The target is an MGMT family protein from Thermoprotei, related to the enzymes that repair alkylated guanine in DNA. The site combines helical surfaces, rich in nonpolar side chains, with a loop near the C-terminus.

Target sequence: MARRSIGAEAIEEAVYILLMLIPLGRVTTYSSLARTLGISPRTVGRILSRNRNIVVIPCHRVVMRDGRIGGYTPGGVGIKKRLLELEGVRFRGDRVDPGCVIDIAEMLGVGRRSRAPNI

Starting nanobody (VHH) sequence: QVQLVESGGGLVQAGGSLRLSCAASGFTLRRSIAHWYRQAPGKEREWVAAIIVPVGTTHYADSVKGRFTISRDNAKNTVYLQMNSLKPEDTAVYYCNVKPLYSTGTTPDYWGQGTQVTVSS

All structures and effects described here come from computational prediction, and none has been checked by experiment. Residues are numbered sequentially along each chain, without an antibody numbering scheme.

Initially, the binder's CDR1 meets target Glu13 and Leu108 to Val110, its CDR2 meets target Ala10, Ile11, Thr36 and Leu37, and its framework lies along the C-terminal loop. Each trial makes substitutions in the baseline, the best binder so far.

## Trial 1: positions 35 and 101

His35Asn/Leu101Ile replaces a CDR1 histidine that hydrogen bonds to the target's Leu108 backbone and rests against Gly109 and Val110, along with a CDR3 leucine that grazes target Ile17, Leu18, Leu21 and Leu108. The predicted effect is strongly negative, and the baseline stands. The variant cannot be placed reliably. The shorter asparagine may miss the hydrogen bond, although either substitution could be responsible.

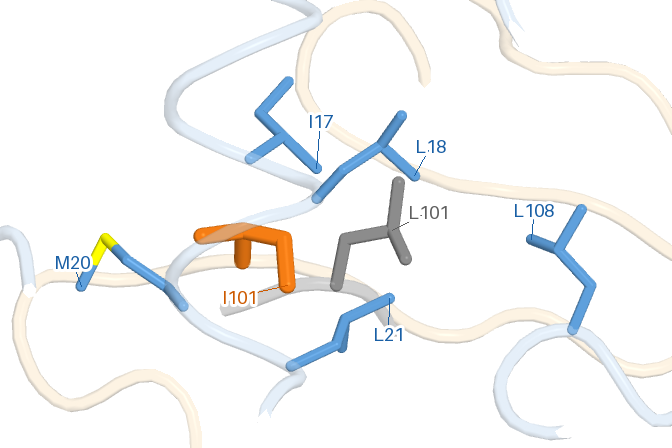
Leu101Ile near target Ile17, Leu18 and Leu21, with the old side chain gray, the new one orange and target residues blue. Throughout, dashed lines are the polar contacts of just the one model drawn; the text follows the consensus of the predictions, so the two can differ.

## Trial 2: positions 56 and 102

Gly56Ala/Tyr102Asn alters residues in CDR2 and CDR3, neither in steady contact with the target. The variant scores above the baseline and replaces it. Ala56 stays off the interface, Asn102 only brushes target Leu21, and framework Glu44 loses its salt bridge to target Arg113. These contacts do not explain the gain.

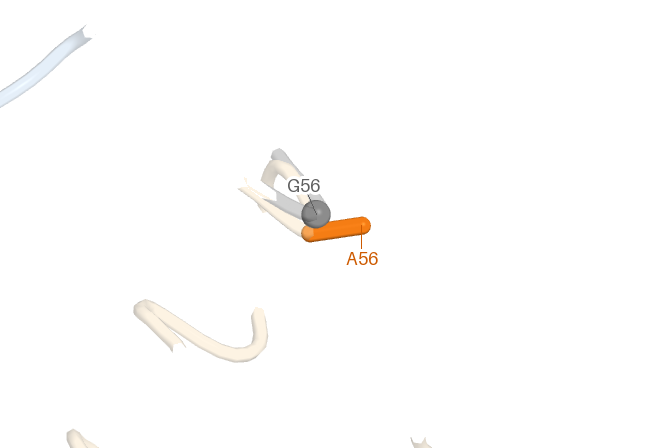
Gly56Ala, with no target residue close enough to be drawn.

## Trial 3: positions 33, 101 and 103

Ile33Val/Leu101Asn/Ser103Ala changes a CDR1 isoleucine lying against target Leu108, a leucine against target Leu21, and a CDR3 serine that grazes target Met20 and Leu21. Predicted affinity decreases, so the baseline is kept.

The binder shifts: Val33 meets target Leu21 and Leu108, Asn101 meets target Met20, and the Ala103 backbone hydrogen bonds to target Met20 and Arg61. Binder His35, however, leaves target Gly109 and Val110. The new bonds may not repay that loss and the cost of setting an amide against a nonpolar surface.

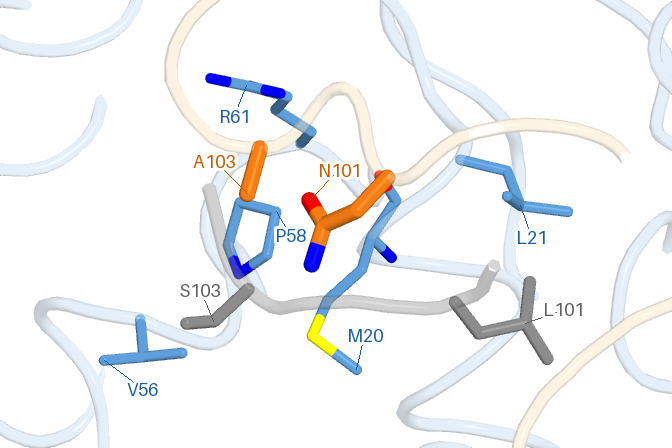
Ser103Ala and Leu101Asn near target Met20, Pro58 and Arg61, with the old binder laid onto the new pose.

## Trial 4: positions 57, 102 and 109

Thr57Val/Asn102Gly/Asp109Asn replaces a CDR2 threonine that touches target Leu37 and hydrogen bonds to its backbone. In CDR3, Asn102 skims target Leu21, while Asp109 has no steady partner. The variant is predicted to bind worse and is dropped. Val57 keeps the packing without the bond, Gly102 loses contact, and Asn109 grazes target Asn118. The missing bond may contribute, but its effect is not isolated.

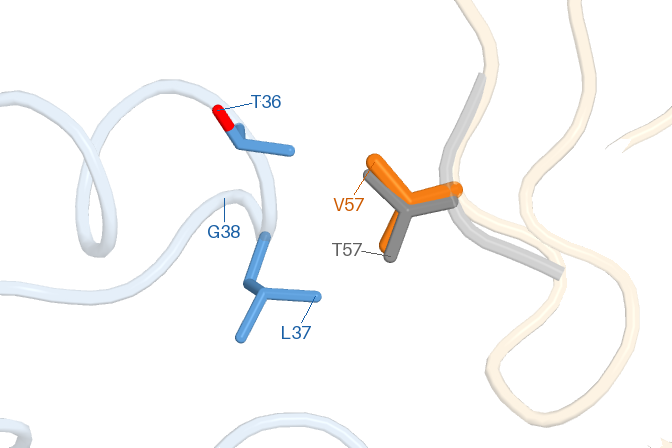
Thr57Val beside target Thr36, Leu37 and Gly38.

## Trial 5: positions 33 and 102

Ile33Arg/Asn102Gln changes the isoleucine against target Leu108 and the asparagine near target Leu21. The pair is predicted to diminish binding sharply and is discarded. No dependable complex emerges, plausibly because a long, charged arginine suits the nonpolar contact poorly.

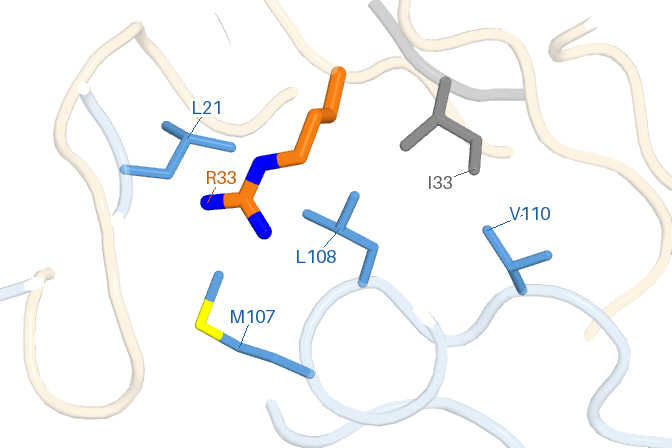
Ile33Arg near target Leu21, Met107, Leu108 and Val110.

## Trial 6: positions 52, 54 and 103

Ile52Gln/Pro54Met/Ser103Ile replaces a CDR2 isoleucine resting on target Thr36 and Leu37, a CDR2 proline just reaching target Ala10, and the serine near target Met20 and Leu21. The variant scores below the baseline, which remains. Met54 reaches target Glu13, Ala14 and Ile17, but Gln52 retains only target Leu37, and Ile103 merely skims target Met20. Polarity at position 52 may outweigh the added packing.

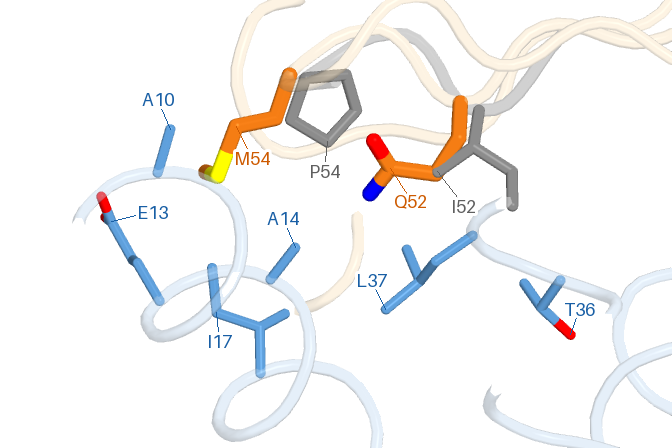
Pro54Met and Ile52Gln near target Glu13, Ala14, Ile17, Thr36 and Leu37.

## Trial 7: positions 31 and 33

Arg31Tyr/Ile33Phe puts two rings into CDR1, where Arg31 forms a salt bridge with target Glu13 and leans on target Ile17, and Ile33 meets target Leu108. Predicted affinity decreases greatly, and neither substitution is kept. The binding orientation becomes uncertain, perhaps through crowding or the lost charge.

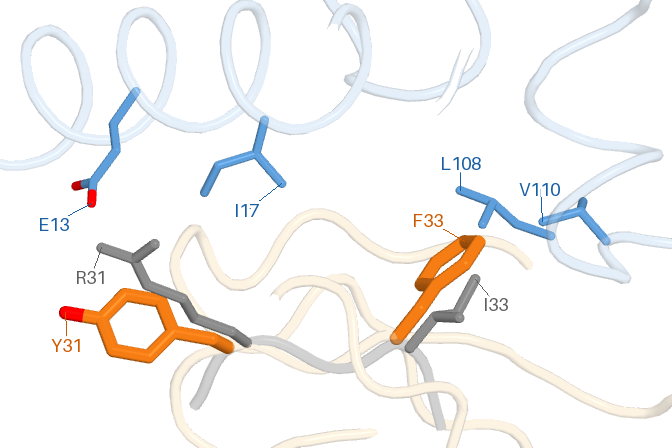
Arg31Tyr and Ile33Phe near target Glu13, Ile17 and Leu108.

## Trial 8: positions 33, 103 and 109

Ile33Pro/Ser103Trp/Asp109Asn changes the isoleucine on target Leu108, the serine near target Met20 and Leu21, and an aspartate without steady contacts. The variant scores far below the baseline and is set aside. Its placement is unreliable. Proline may distort the CDR1 backbone, and tryptophan may be too large for the serine's space.

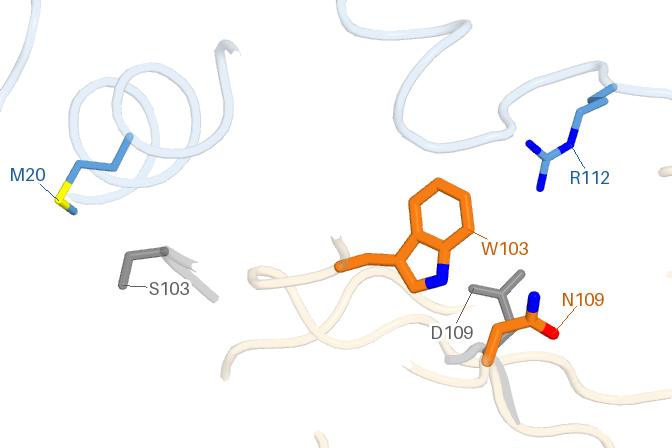
Ser103Trp and Asp109Asn near target Met20 and Arg112, with the variant laid onto the earlier design's pose.

## Trial 9: positions 31 and 55

Arg31Lys/Val55Ala replaces the arginine contacting target Glu13 and Ile17, and a CDR2 valine against target Ile11. The predicted effect is positive, and both substitutions enter the baseline. Lys31 keeps target Ile17 without the salt bridge, Ala55 keeps target Ile11, and binder Pro54 now meets target Ile17. Smaller side chains may let the loops settle against the helix, and this particular salt bridge appears dispensable.

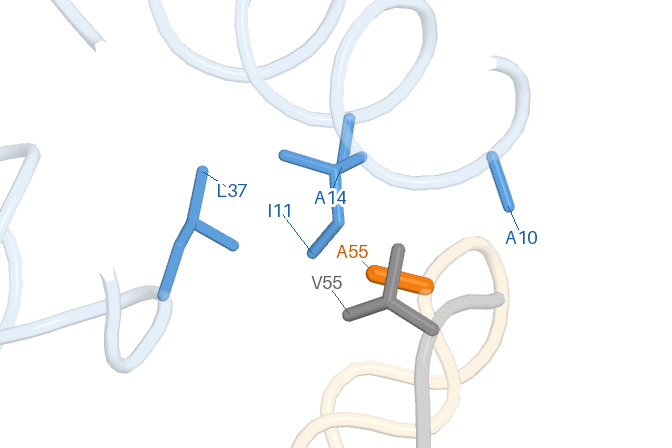
Val55Ala near target Ala10, Ile11, Ala14 and Leu37.

## Trial 10: positions 101 and 103

Leu101Ile/Ser103Ala changes a leucine now seated on target Ile17, Leu18 and Leu21, and a serine grazing target Leu21. The variant is predicted to bind much worse, leaving the baseline unchanged. Ile101 trades target Leu18 for Met20, while Ala103 skims target Val56. Branching closer to the backbone may fit this helix poorly, though losing the serine could also matter.

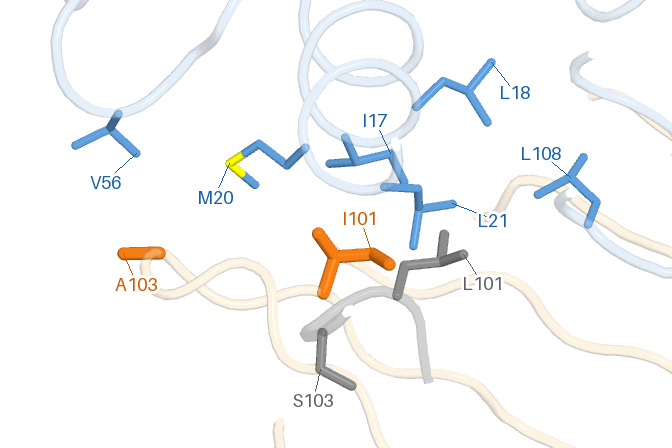
Leu101Ile and Ser103Ala near target Ile17, Leu18, Met20, Leu21 and Val56.

## Trial 11: positions 54, 57 and 102

Pro54Ile/Thr57Val/Asn102Leu replaces the proline on target Ile17, the threonine hydrogen bonded to target Leu37, and the asparagine near target Leu21. The combination is predicted to boost binding and becomes the baseline.

Ile54 lies against target Glu13 and Ala14, and neighbouring Ala55 gains target Ala10. Val57 stays on target Leu37 as binder Ile52 loosens from it, and Leu102 remains peripheral. Improved helix packing is a plausible cause. Thr57Val also appeared in trial 4, so any cost of losing its hydrogen bond can apparently be offset.

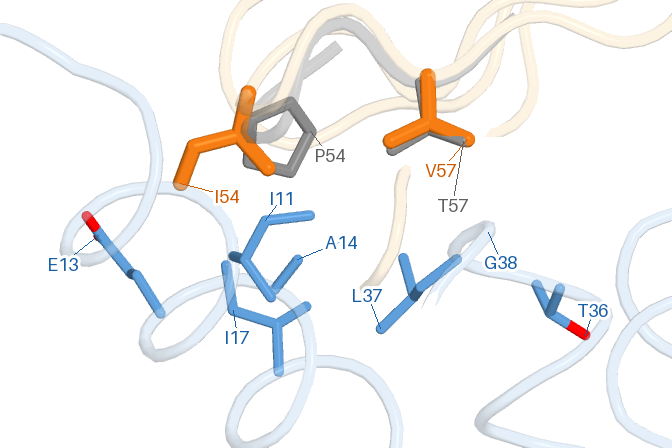
Thr57Val and Pro54Ile near target Glu13, Ala14 and Leu37.

## Trial 12: positions 54 and 59

Ile54Glu/His59Lys changes the isoleucine on target Glu13 and Ala14, and a CDR2 histidine that hydrogen bonds to the target's Thr36 backbone and contacts Thr36 and Val110. Predicted affinity decreases steeply, and the baseline holds.

The binder shifts, carrying Glu54 to target Ile17 and Leu21. Lys59 retains the hydrogen bond, but binder Arg30 loses a salt bridge to target Glu13. Repulsion between the two glutamates may drive the movement.

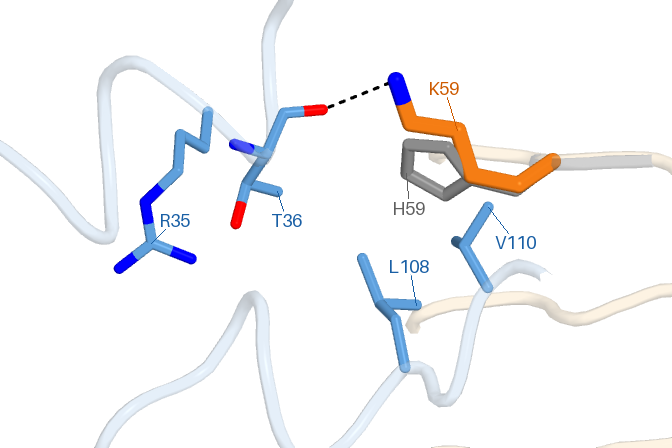
His59Lys near target Thr36, Leu108 and Val110, with the old binder laid onto the new pose.

## Trial 13: positions 30, 54 and 57

Arg30Thr/Ile54Tyr/Val57Asn replaces the CDR1 arginine paired with target Glu13, the isoleucine on target Glu13 and Ala14, and the valine on target Leu37. With a large negative predicted effect, the set is discarded. No trustworthy arrangement is found. Lost charge, added bulk and added polarity could each contribute.

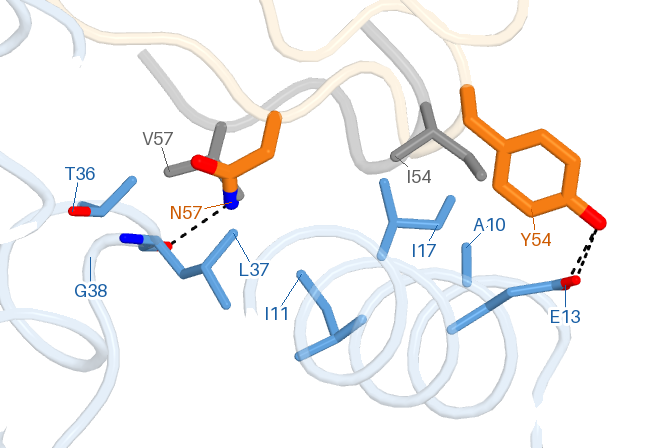
Ile54Tyr and Val57Asn near target Glu13, Ile17 and Leu37.

## Trial 14: positions 54 and 104

Ile54Val/Thr104Val shortens the side chain on target Glu13 and Ala14 and replaces a CDR3 threonine grazing target Leu21. Predicted affinity is essentially unchanged, so the baseline stays. Val54 keeps both contacts and adds target Ile17, while Val104 has no steady partner. Either branched nonpolar residue seems to suit position 54.

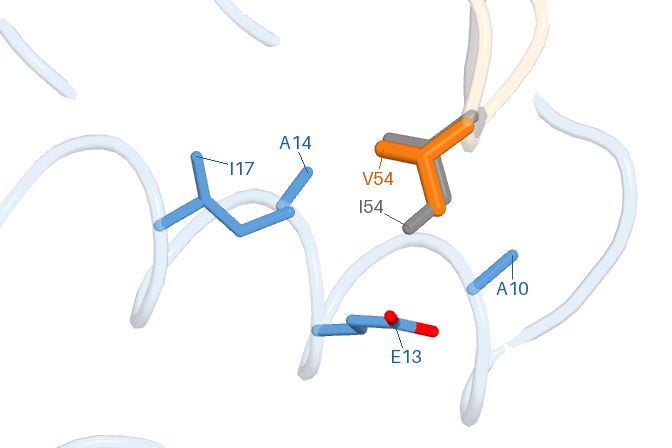
Ile54Val near target Ala10, Glu13, Ala14 and Ile17.

## Trial 15: positions 33 and 101

Ile33Phe/Leu101Arg changes the isoleucine on target Leu108 and the leucine on target Ile17 and Leu21. The variant scores below the baseline and is not retained. Phe33 spreads across target Ile17, Leu18, Leu21 and Leu108, whereas Arg101 keeps only target Ile17. The salt bridge from binder Glu44 to target Arg113, present again in the baseline, is lost. The ring's wider reach may not compensate for a charge beside this hydrophobic patch.

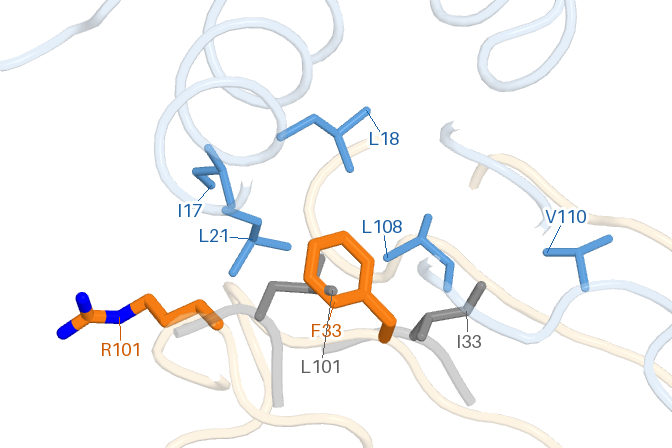
Ile33Phe and Leu101Arg near target Ile17, Leu18, Leu21 and Leu108.

## Trial 16: positions 52 and 101

Ile52Pro/Leu101Pro replaces an isoleucine now lightly touching target Thr36, Leu37 and Leu108, and the leucine on target Ile17 and Leu21. The variant is predicted to bind far worse and is dropped. It has no well-defined placement, possibly because the prolines constrain both loops while removing hydrophobic reach.

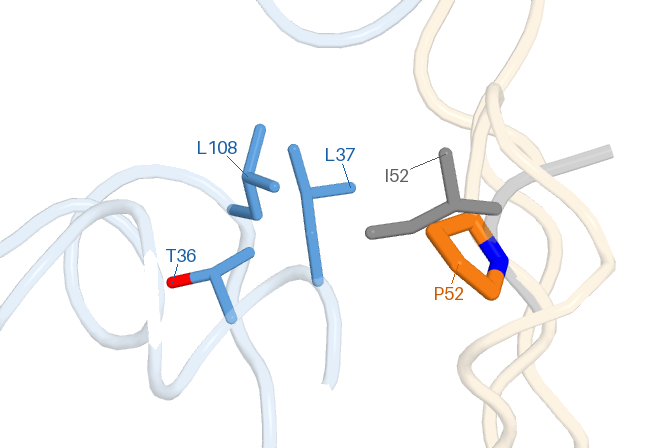
Ile52Pro near target Thr36, Leu37 and Leu108, with the variant laid onto the earlier design's pose.

## Trial 17: positions 31, 55 and 57

Lys31Arg/Ala55Val/Val57Ile enlarges the lysine on target Ile17, the alanine on target Ala10 and Ile11, and the valine on target Leu37. The predicted effect is negative, and the baseline is kept. All these contacts persist, and Arg31 regains its salt bridge to target Glu13, so contacts alone do not explain the decline. Together with trial 9, it suggests that smaller residues fit better here.

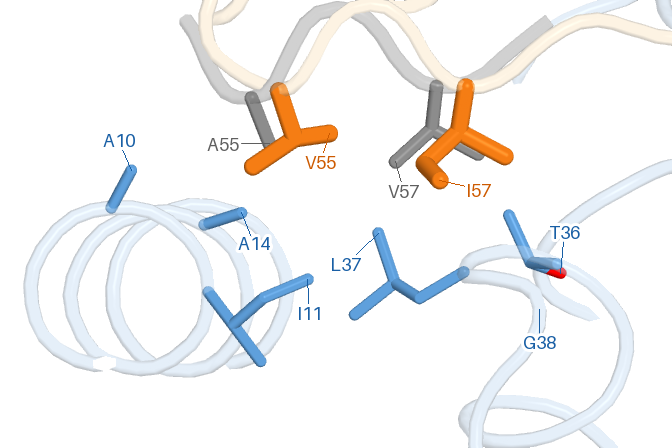
Ala55Val and Val57Ile near target Ala10, Ile11 and Leu37.

## Trial 18: positions 30, 50 and 99

Arg30His/Ala50Tyr/Lys99Trp replaces the arginine paired with target Glu13, a CDR2 alanine grazing target Val110, and a CDR3 lysine against target Leu108. The variant scores far below the baseline, which stands.

In a shifted pose, His30 has no steady partner, Tyr50 meets target Leu108 and Val110, and Trp99 meets target Leu21. Binder His35 leaves target Gly109 and Val110, and binder Glu44 parts from target Arg113. The large rings may displace the binder, compounding the lost charge at position 30.

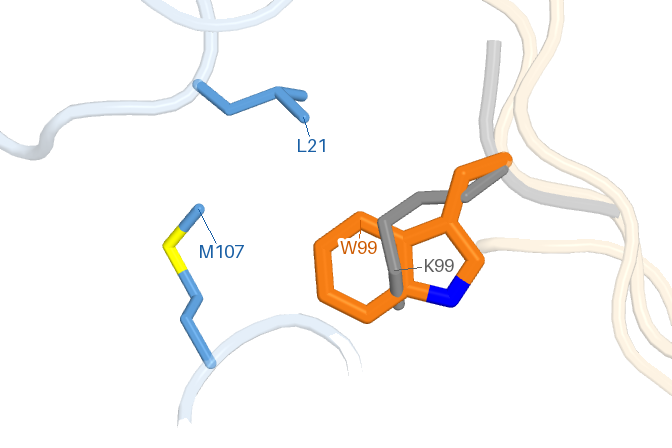
Lys99Trp near target Leu21 and Met107, with the old binder laid onto the new pose.

## What the predictions favor

The best design comes from trial 11. It carries Arg31Lys/Pro54Ile/Val55Ala/Gly56Ala/Thr57Val/Tyr102Leu and is predicted to bind far better than the starting nanobody.

Final sequence: QVQLVESGGGLVQAGGSLRLSCAASGFTLRKSIAHWYRQAPGKEREWVAAIIVIAAVTHYADSVKGRFTISRDNAKNTVYLQMNSLKPEDTAVYYCNVKPLLSTGTTPDYWGQGTQVTVSS

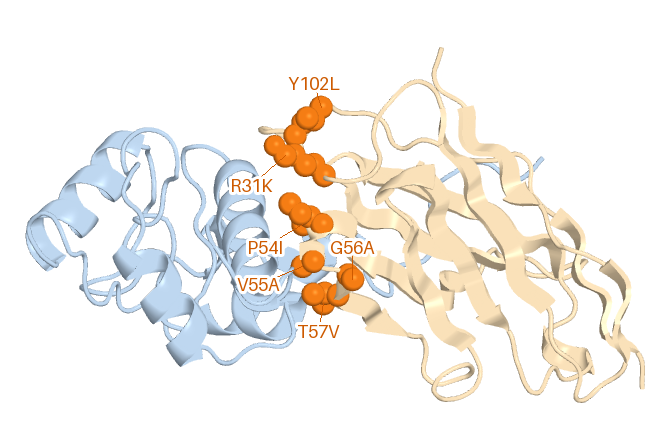
The final complex, with the target pale blue, the binder pale orange and side chains that differ from the start as orange spheres.

Because substitutions always came in groups, preferences at single positions are inferences. The predictions favor compact aliphatic side chains against the helices: binder Ile33 on target Leu108, Leu101 on target Ile17 and Leu21, isoleucine or valine at 54 on target Glu13 and Ala14, Ala55 on target Ala10 and Ile11, and Val57 on target Leu37. Binder Lys31 and Lys99 add packing against target Ile17 and Leu108, respectively.

Around this core, the favored design pairs binder Arg30 with target Glu13 and keeps binder His35 and His59 hydrogen bonded to the target backbone at Leu108 and Thr36. Framework Tyr37, Glu44, Arg45, Trp47 and Trp111 line the target's C-terminal loop, although none was varied.

The predictions disfavor variants with charge at binder positions 33, 54 or 101, proline at 33, 52 or 101, or new aromatic rings within the interface. Overall, they favor modest nonpolar changes that preserve the pose over extra contacts gained by shifting it.